# Shaping a minibinder for phosphopantetheine adenylyltransferase

The target was phosphopantetheine adenylyltransferase from *Bdellovibrio bacteriovorus*.

Target sequence: MSKIAVYPGSFDPITMGHVDIINRISPLYDEVIVLVAQSSQKQSMFSVEERKTLIEKALSHLKNVKVDIFGGLTVEYMKKAKAQVIVRGLRAVSDFEYEMTMANMNRKLAPDFETLLVFASPEFYYISSRGVKEVAINGGALKGLVPDVVVEAMENKIRK

Starting minibinder: MKTPMQEMLESIEANLDDPKGTKPVKNDDGEEINLSLEEVAEQLVSIDPEYLDPEELELFKRVLWKAFDKEEQ

Co-folded model of the target and the binder:
């Protein structure tokens, strides 16, 4: 039986914090699916197709990672993919209560799945997609916060 | 003024606070729909907190907790 993990998120954009998590879980599973949420809740910086392309380029060093786009519930995707684990990153203590509540709610919706919370590495603790966007808008340096391919993509979006 | 996300979350909260669970919920388009408790939970877990402003995030966390607590009953 294949051991498949799903890492859901907006990845708008993918950051070095995300890459760190994926690098660390990749050896534990036969496959890791980075699942891009397709939502119209808020205007995104990158389209879901742009995000998928950037993630694929950023993670090209890993052979067992694929990227998919899904507009439904993560637990629905889990059943379709025959995956067992939802992966989430944890950066701060205040995020724990939220992530615990989400994990418990997902377990109630689909009892066969588990949530793995992975602590952010210290060097990436402060990085989030929202924070990276703020740095970019204020003209700050993006290198080291996001993959190099994302630096170029963000600079192109901001110039417009 | 309330954002569409605030209106949606407040409608979910009203549904969760209703002992019979019959109050309609607003969807992403502002339309009122009837959702079961399970469907309410599904709607909540689909929200990406990264896109929420601080007021929306605080409301979302409260509503999410209420949904979790109600399903324990």
């Amino acid at each position: 039986m294949s051991k498949i993990a799903v890492y859901p998120g907006s990845f708008d954009p993918i950051t070095m914090g995300h890459v760190d998590i994926i690098n660390r879980i990749s050896p534990l599973y036969d496959e890791v699916i980075v699942l891009v949420a397709q939502s119209s809740q808020k205007q995104s910086m990158f389209s879901v197709e742009e995000r998928k392309t950037l993630i694929e380029k950023a993670l090209s060093h890993l052979k067992n990672v694929k990227v998919d786009i899904f507009g439904g519930l993560t637990v629905e995707y889990m059943k379709k993919a025959k995956a067992q684990v939802i992966v989430r990153g944890l950066r701060a203590v205040s995020d724990f209560e939220y992530e615990m509540t989400m994990a418990n709610m997902n377990r109630k919706l689909a009892p066969d799945f588990e949530t793995l919370l992975v602590f952010a590495s210290p060097e990436f603790y402060y990085i989030s997609s929202r924070g990276v966007k703020e740095v970019a808008i204020n003209g700050g340096a993006l290198k080291g916060l996001v993959p190099d391919v994302v630096v170029e993509a963000m600079e192109n979006k901001i110039r417009k | 003024m309330k954002t569409p996300m605030q209106e949606m979350l407040e409608s979910i909260e009203a549904n969760l606070d209703d002992p019979k669970g019959t109050k309609p919920v607003k969807n992403d388009d502002g339309e009122e729909i009837n959702l079961s408790l399970e469907e309410v939970a599904e709607q909540l877990v689909s929200i990406d907190p990264e896109y929420l402003d601080p007021e929306e995030l605080e409301l979302f966390k409260r509503v999410l907790w209420k949904a979790f607590d109600k399903e324990e009953q």

All structures, and the effect of every edit, were predicted by computation rather than measured.

## The binder's acidic loop

The first variant carried Y51E. In the starting design, the binder's loop residue Tyr51 lay against the target's Ser10, Lys42 and Ser44, hydrogen-bonding to Asp12 and, through its backbone, to Lys42. Predicted affinity rose sharply, and this variant became the parent, the design on which further edits were made. Glu51 kept the Ser10 contact and the backbone bond, and formed a salt bridge with the target's Lys133, despite sitting near the like charge of Asp12. Contacts shifted elsewhere too, so replacing the bulky ring may have let the whole loop settle better.

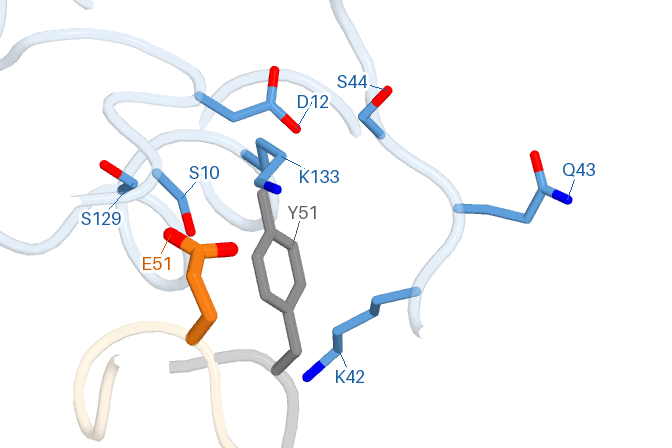
Y51E beside target Ser10, Asp12, Lys42 and Lys133, with the old side chain in gray, the new one in orange and target residues in blue. Only one of the repeated predictions is pictured each time, with dashes for its possible hydrogen bonds; some don't hold up in repeat predictions, and the text doesn't count them.

D48K reversed a charge in the same loop, where Asp48 hydrogen-bonded to the backbone and side chain of the target's Ser10. The edit was predicted to be severely damaging and was dropped. The variant could not be placed reliably on the target, leaving its contacts unknown. A long, positive lysine probably could not replace a compact hydrogen-bond acceptor.

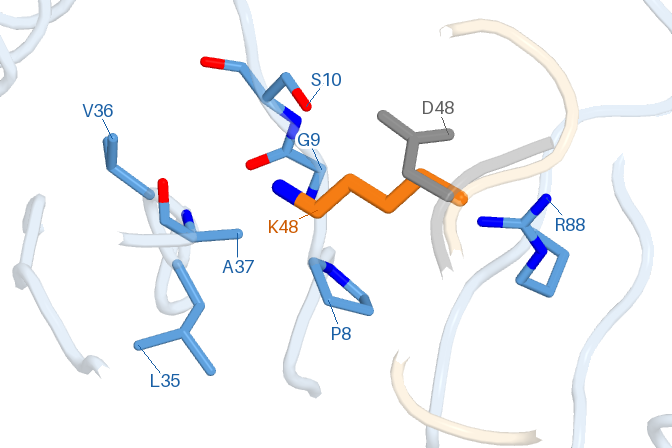
D48K, laid onto the parent's pose, near target Gly9, Ser10 and Arg88.

## The end of the second helix and the binding loops

S46N and E72N came together. Ser46, in the binder's second helix, hydrogen-bonded to the backbone of target Thr74, while Glu72, in the third helix, formed a salt bridge with target Lys108. The pair was predicted to boost binding, and both edits were kept. Asn46 bonded to the backbones of the target's Gly72 and Thr74 and to the Thr74 side chain, and rested against Leu73. Asn72 only grazed Lys108. The richer network at position 46 was a plausible cause, though neither edit was tested alone.

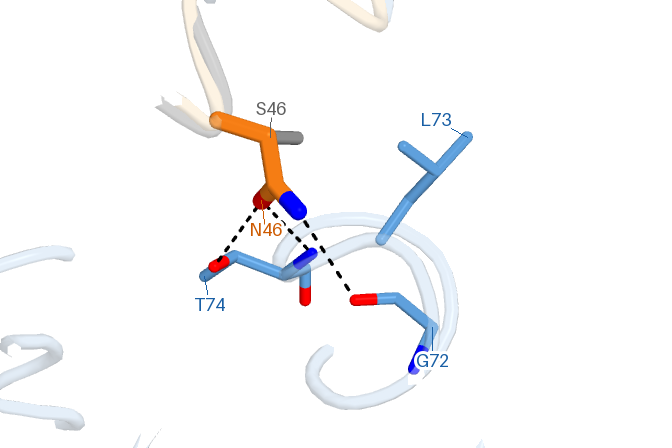
S46N beside target Gly72, Leu73 and Thr74.

D29Y put an aromatic ring in another binder loop, where Asp29 hardly reached the target's Ser40. Predicted affinity was essentially unchanged, and the parent stayed. Tyr29 did lean on Ser40, but covering a small polar residue presumably offered little.

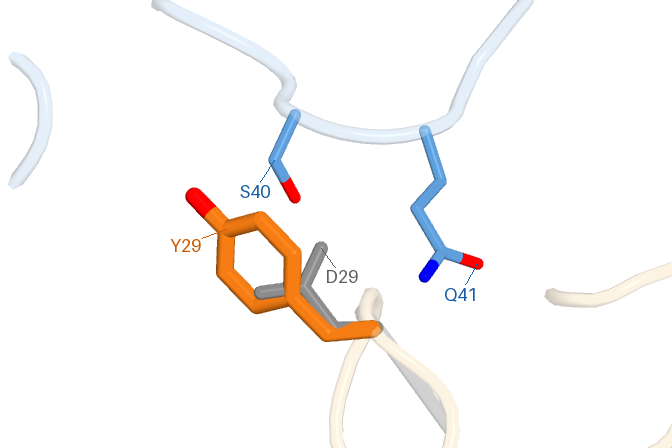
D29Y near target Ser40 and Gln41.

N46L swapped the amide that bonded to target Gly72 and Thr74 for a hydrocarbon of similar size. Predicted affinity fell, so Asn46 remained. Leu46 still touched the target's Leu73 but made none of the hydrogen bonds, and the binder's Glu38 and Ala41 lost contact with target Leu109. This site seemed to need a polar partner for the target's backbone.

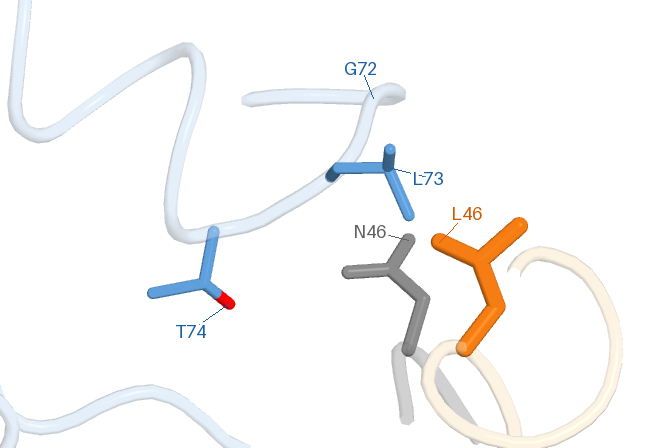
N46L against target Gly72, Leu73 and Thr74.

P49F replaced the loop proline that nestled against the target's Tyr98 and Met102. It was predicted to diminish binding greatly and was discarded. Phe49 met target Glu99 and Met102 but left Tyr98, and the neighboring binder residue Glu50 lost its hydrogen bond to target His18. Proline restricts the backbone, so it may have held the loop in a shape that the larger, freer phenylalanine could not maintain.

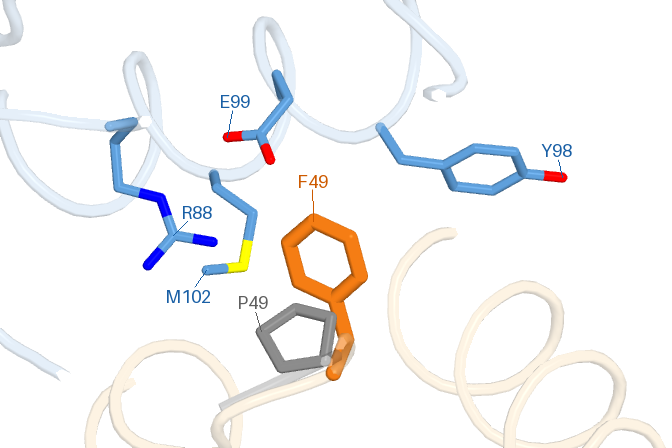
P49F among target Arg88, Tyr98, Glu99 and Met102.

The next variant combined D48S, at the aspartate bonded to target Ser10, with L57F, at a third-helix leucine resting on target Tyr98. Predicted affinity decreased steeply, and neither edit was kept. Phe57 still met Tyr98, but Ser48 only brushed the target's Gly9 and Ser10. The binder's Glu50 and Glu51 also lost their respective links to target His18 and Lys133. Together with D48K, this suggested that Asp48 anchored the loop, although Phe57 may have shared the blame.

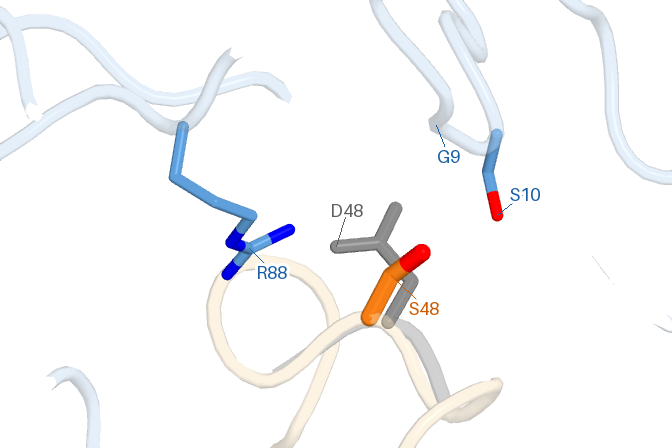
D48S near target Gly9, Ser10 and Arg88.

## The Leu109 patch and the target's polar loops

E42Q and E71M each removed a negative charge from the binder. Glu42, in the second helix, lay against target Leu73 and Leu109, while Glu71, in the third, scarcely reached target Lys108 and Leu109. The combination was predicted to be advantageous and became the parent. Gln42 kept the same partners, whereas Met71 settled onto the target's Met105, Lys108 and Leu109. A flexible, nonpolar side chain likely suited that greasy patch, though the neutral Gln42 could also have helped.

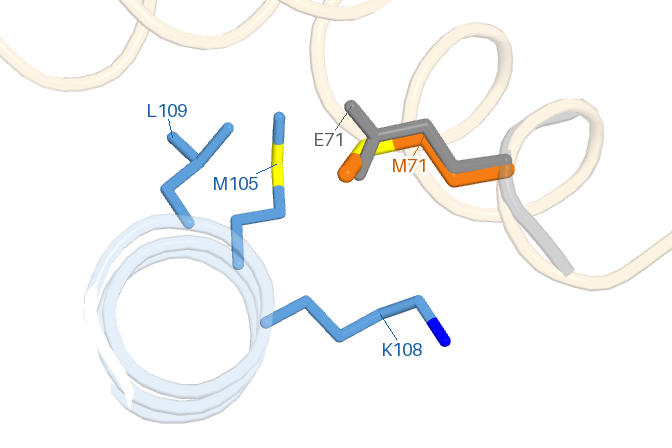
E71M against target Met105, Lys108 and Leu109.

L52Y enlarged a binder loop residue that had only glancing contact with the target's Arg130. Predicted affinity decreased, and Leu52 was retained. Tyr52 merely skimmed target Gln41 and Arg130, while the binder's Phe60 gained a contact with target Tyr98. These contacts did not explain the loss.

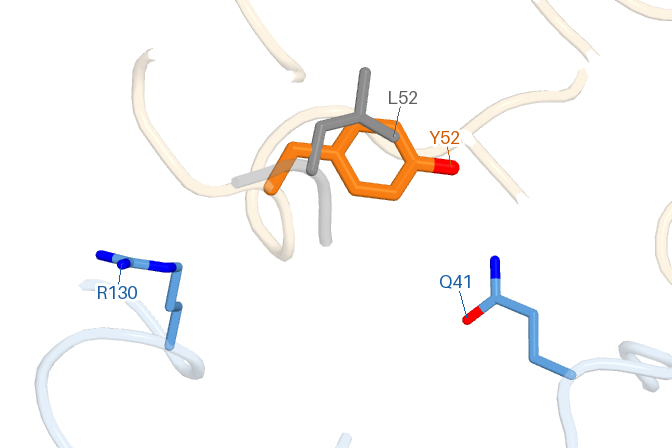
L52Y near target Gln41 and Arg130.

E51Q was paired with F60Y. The binder's Glu51 touched target Ser10 and bridged to Lys133 near Asp12, and Phe60, in the third helix, sat on target Met102. The edits were predicted to be tolerated, with no gain, and were not carried forward. Gln51 kept the Ser10 contact, while Tyr60 drew mostly clear of Met102. Neutralizing position 51 removed both an attraction to Lys133 and a repulsion from Asp12, which may have roughly cancelled.

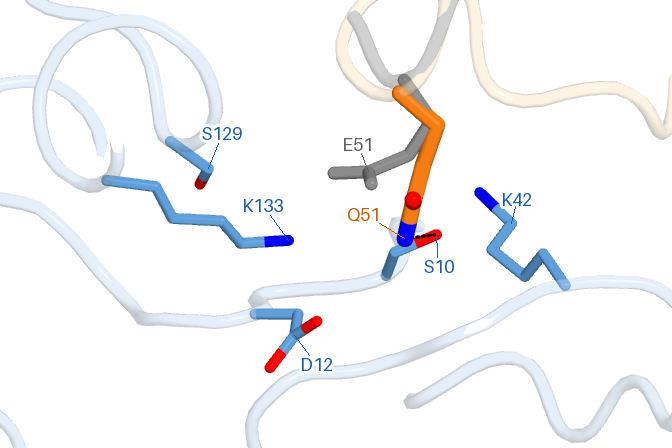
E51Q among target Ser10, Asp12, Lys42 and Lys133.

N46D introduced a charge at the asparagine that bonded to target Gly72 and Thr74. Predicted affinity held steady, and the parent was unchanged. Asp46 lost the Gly72 bond but kept those to Thr74, along with the contact to target Leu73. Set beside N46L, this pointed to Thr74 as the more important polar partner.

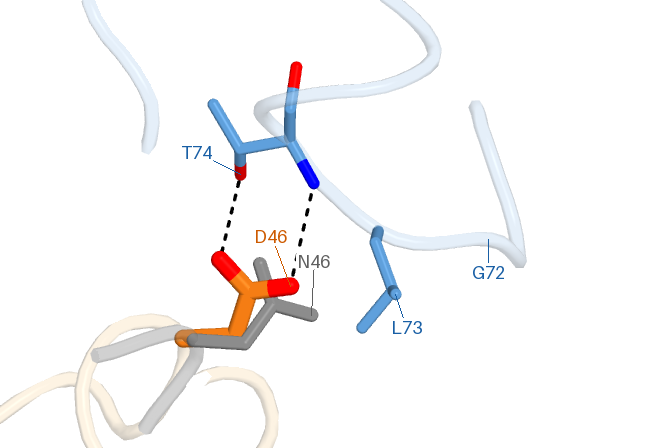
N46D beside target Gly72, Leu73 and Thr74.

D28S came with M71E. The binder's loop residue Asp28 hovered at the edge of target Ser39, Ser40 and Gln41, while Met71 covered target Met105, Lys108 and Leu109. This variant was predicted to be damaging and was set aside. Ser28 touched Gln41, and Glu71 gave up the nonpolar packing, making only a backbone hydrogen bond to Lys108. The result again fitted a preference for methionine at position 71, although a second edit was present both times.

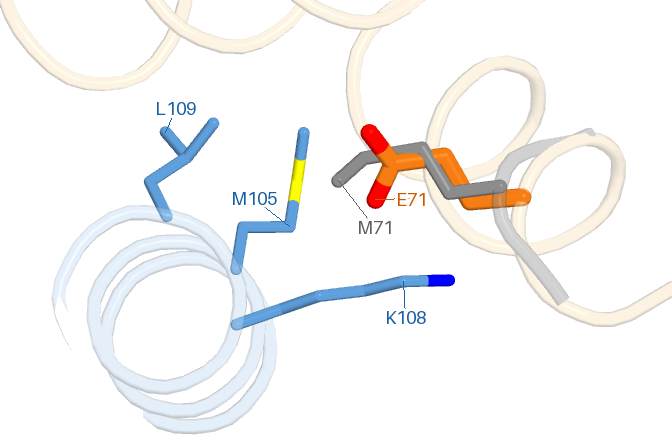
M71E beside target Met105, Lys108 and Leu109.

D28A and E51D shortened two binder side chains: Asp28, loosely adjoining target Ser39 to Gln41, and Glu51, the partner of target Ser10 and Lys133. Predicted affinity barely moved, and neither edit was adopted. Ala28 rested on Gln41. Asp51 switched its salt bridge to the target's Lys42 and hydrogen-bonded to Ser10, while the binder's Asp48 lost its bond to that serine's side chain. The loop apparently traded one polar arrangement for a comparable one.

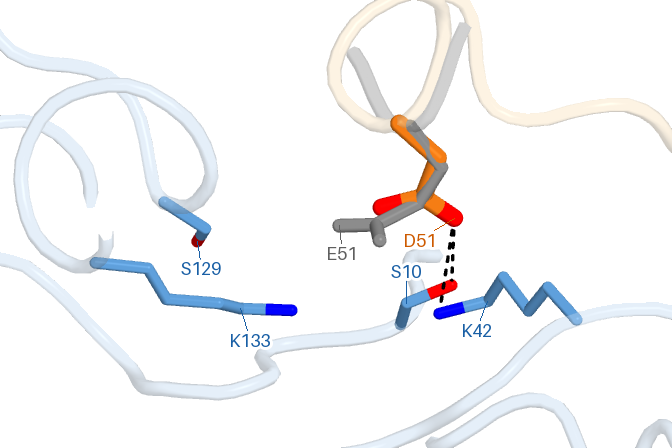
E51D among target Ser10, Lys42, Ser129 and Lys133.

## The target's Tyr98 helix and the surrounding rim

W65Y and F68W exchanged aromatic residues on the binder's third helix. Trp65 had made marginal contact with target Thr101, and Phe68 lay across target Thr101, Asn104 and Met105. Predicted affinity increased, and both edits entered the parent. Tyr65 fitted against the target's Glu97, Tyr98 and Thr101 and hydrogen-bonded to the Tyr98 backbone. Trp68 kept the phenylalanine's partners and extended to target Lys108. Together the rings seemed to cover the target helix more fully, but their contributions could not be separated.

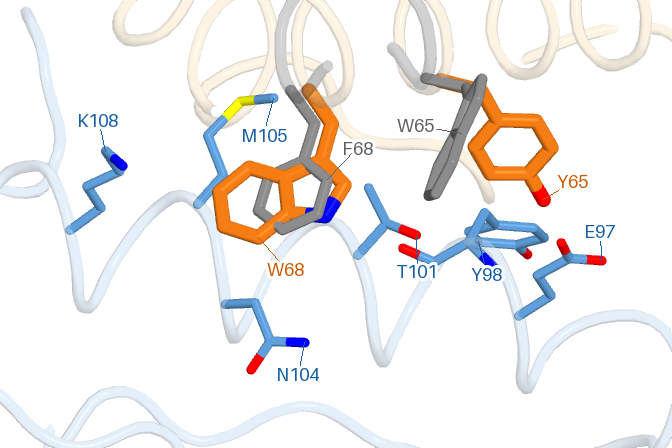
W65Y and F68W along target Glu97, Tyr98, Thr101, Asn104, Met105 and Lys108.

Q42M and A67Y added nonpolar surface to the binder's second and third helices. Gln42 contacted target Leu73 and Leu109, and Ala67 only just reached target Met105. The pair was predicted to diminish binding and was dropped. Met42 kept the same partners and Tyr67 pressed on Met105, but the binder's Ala41 and Met71 lost their contacts with that methionine, even as Leu44 gained one. The large ring may have crowded an occupied patch, though Met42 could not be ruled out.

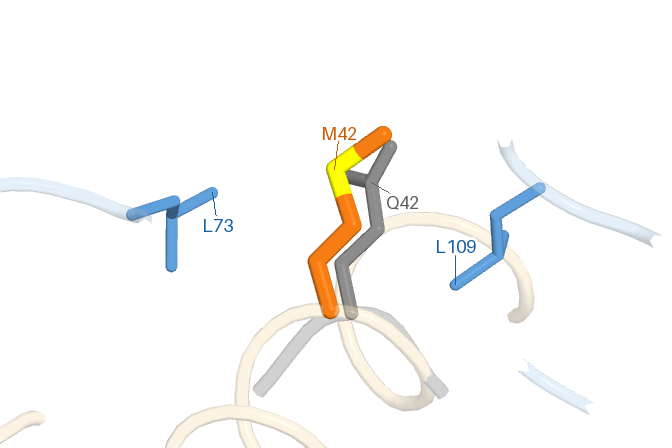
Q42M against target Leu73 and Leu109.

E50H altered the binder loop glutamate that hydrogen-bonded to target His18 and formed a salt bridge with target Arg91. It was predicted to be tolerated, without an advantage, so Glu50 stayed. His50 lay against Arg91 and bonded to target Glu99, while the binder's Asp48 gained a salt bridge with target Arg88. The new interactions probably made up for the old.

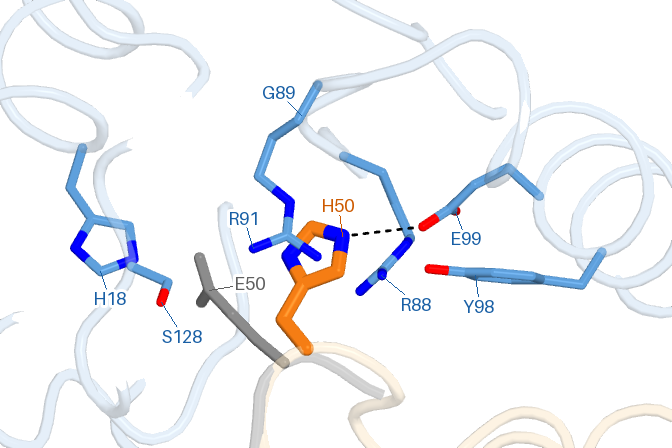
E50H among target His18, Arg88, Arg91 and Glu99.

D28P placed a proline where the parent's Asp28 now hydrogen-bonded to the target's Gln41. Predicted affinity stayed level, and the edit was not retained. Pro28 rested on Gln41 and bonded to it through the backbone, suggesting that this loop position had no particular need for a carboxylate.

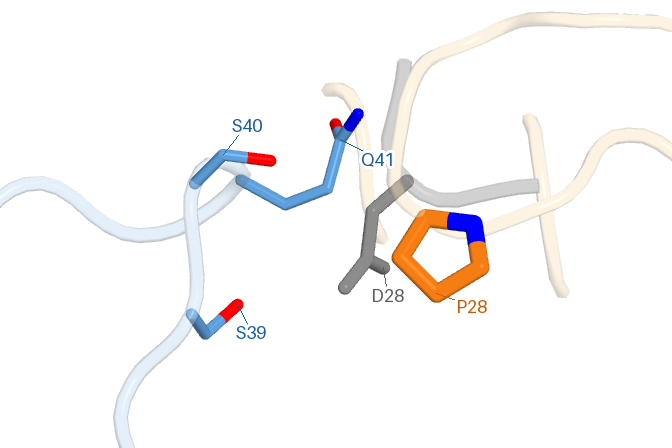
D28P near target Ser39, Ser40 and Gln41.

E38R and N46D both changed charges on the binder's second helix, where Glu38 leaned on target Leu109 and Asn46 bonded to target Gly72 and Thr74. The variant was predicted to bind about as well as the parent, which was kept. Arg38 preserved the Leu109 contact and added a hydrogen bond to its backbone. Asp46 again held Thr74 and released Gly72. Since N46D alone had been neutral, the charge at position 38 seemed to matter little.

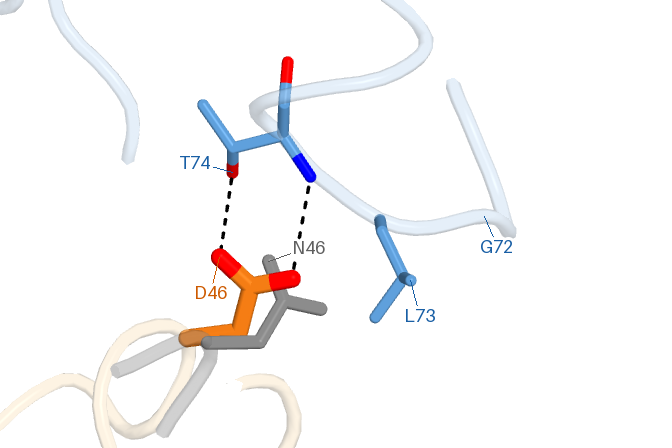
N46D, made alongside E38R, beside target Gly72, Leu73 and Thr74.

## The whole interface

The best design was the variant that introduced W65Y and F68W, which also carried Y51E, S46N, E72N, E42Q and E71M. Its predicted affinity was far above that of the start, and its interface was modelled with confidence.

Best design: MKTPMQEMLESIEANLDDPKGTKPVKNDDGEEINLSLEEVAQQLVNIDPEELDPEELELFKRVLYKAWDKMNQ

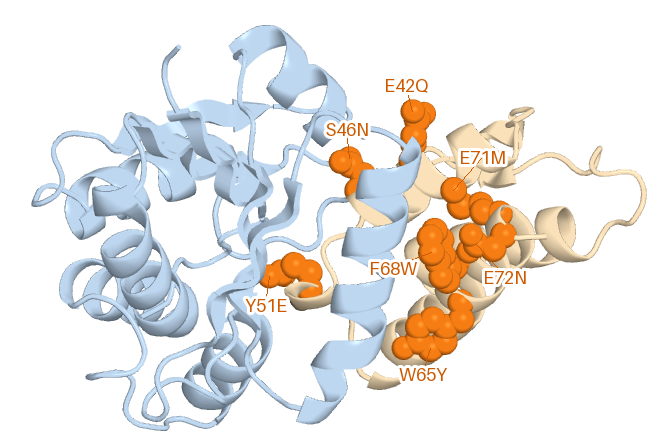
The whole final complex, with the target in pale blue, the binder in pale orange and side chains that differ from the start as orange spheres.

In the binder's acidic loop, the predictions favored aspartate at 48, facing the target's Ser10, and proline at 49, against the target's Tyr98 and Met102. Every variant that replaced either fared far worse. Position 51 preferred a smaller polar side chain to tyrosine: glutamate gave a large predicted gain, and glutamine and aspartate were tolerated in paired edits. Position 46 called for a hydrogen-bonding partner for target Thr74, either asparagine or aspartate.

Along the target helix from Glu97 to Leu109, the predictions favored broad aromatic and nonpolar coverage. The binder's Tyr65, Trp68 and Met71 supplied it alongside the unchanged Leu64, though all three arrived in paired edits. Binder positions 28, 29, 38 and 50 appeared more permissive.

The predictions argued against a positive charge at binder position 48, a bulky ring at 49, leucine at 46 and tyrosine at 51 or 52. Less certainly, they also disfavored serine at 48, glutamate at 71 and extra bulk at 67, where the target's Met105 was already well covered.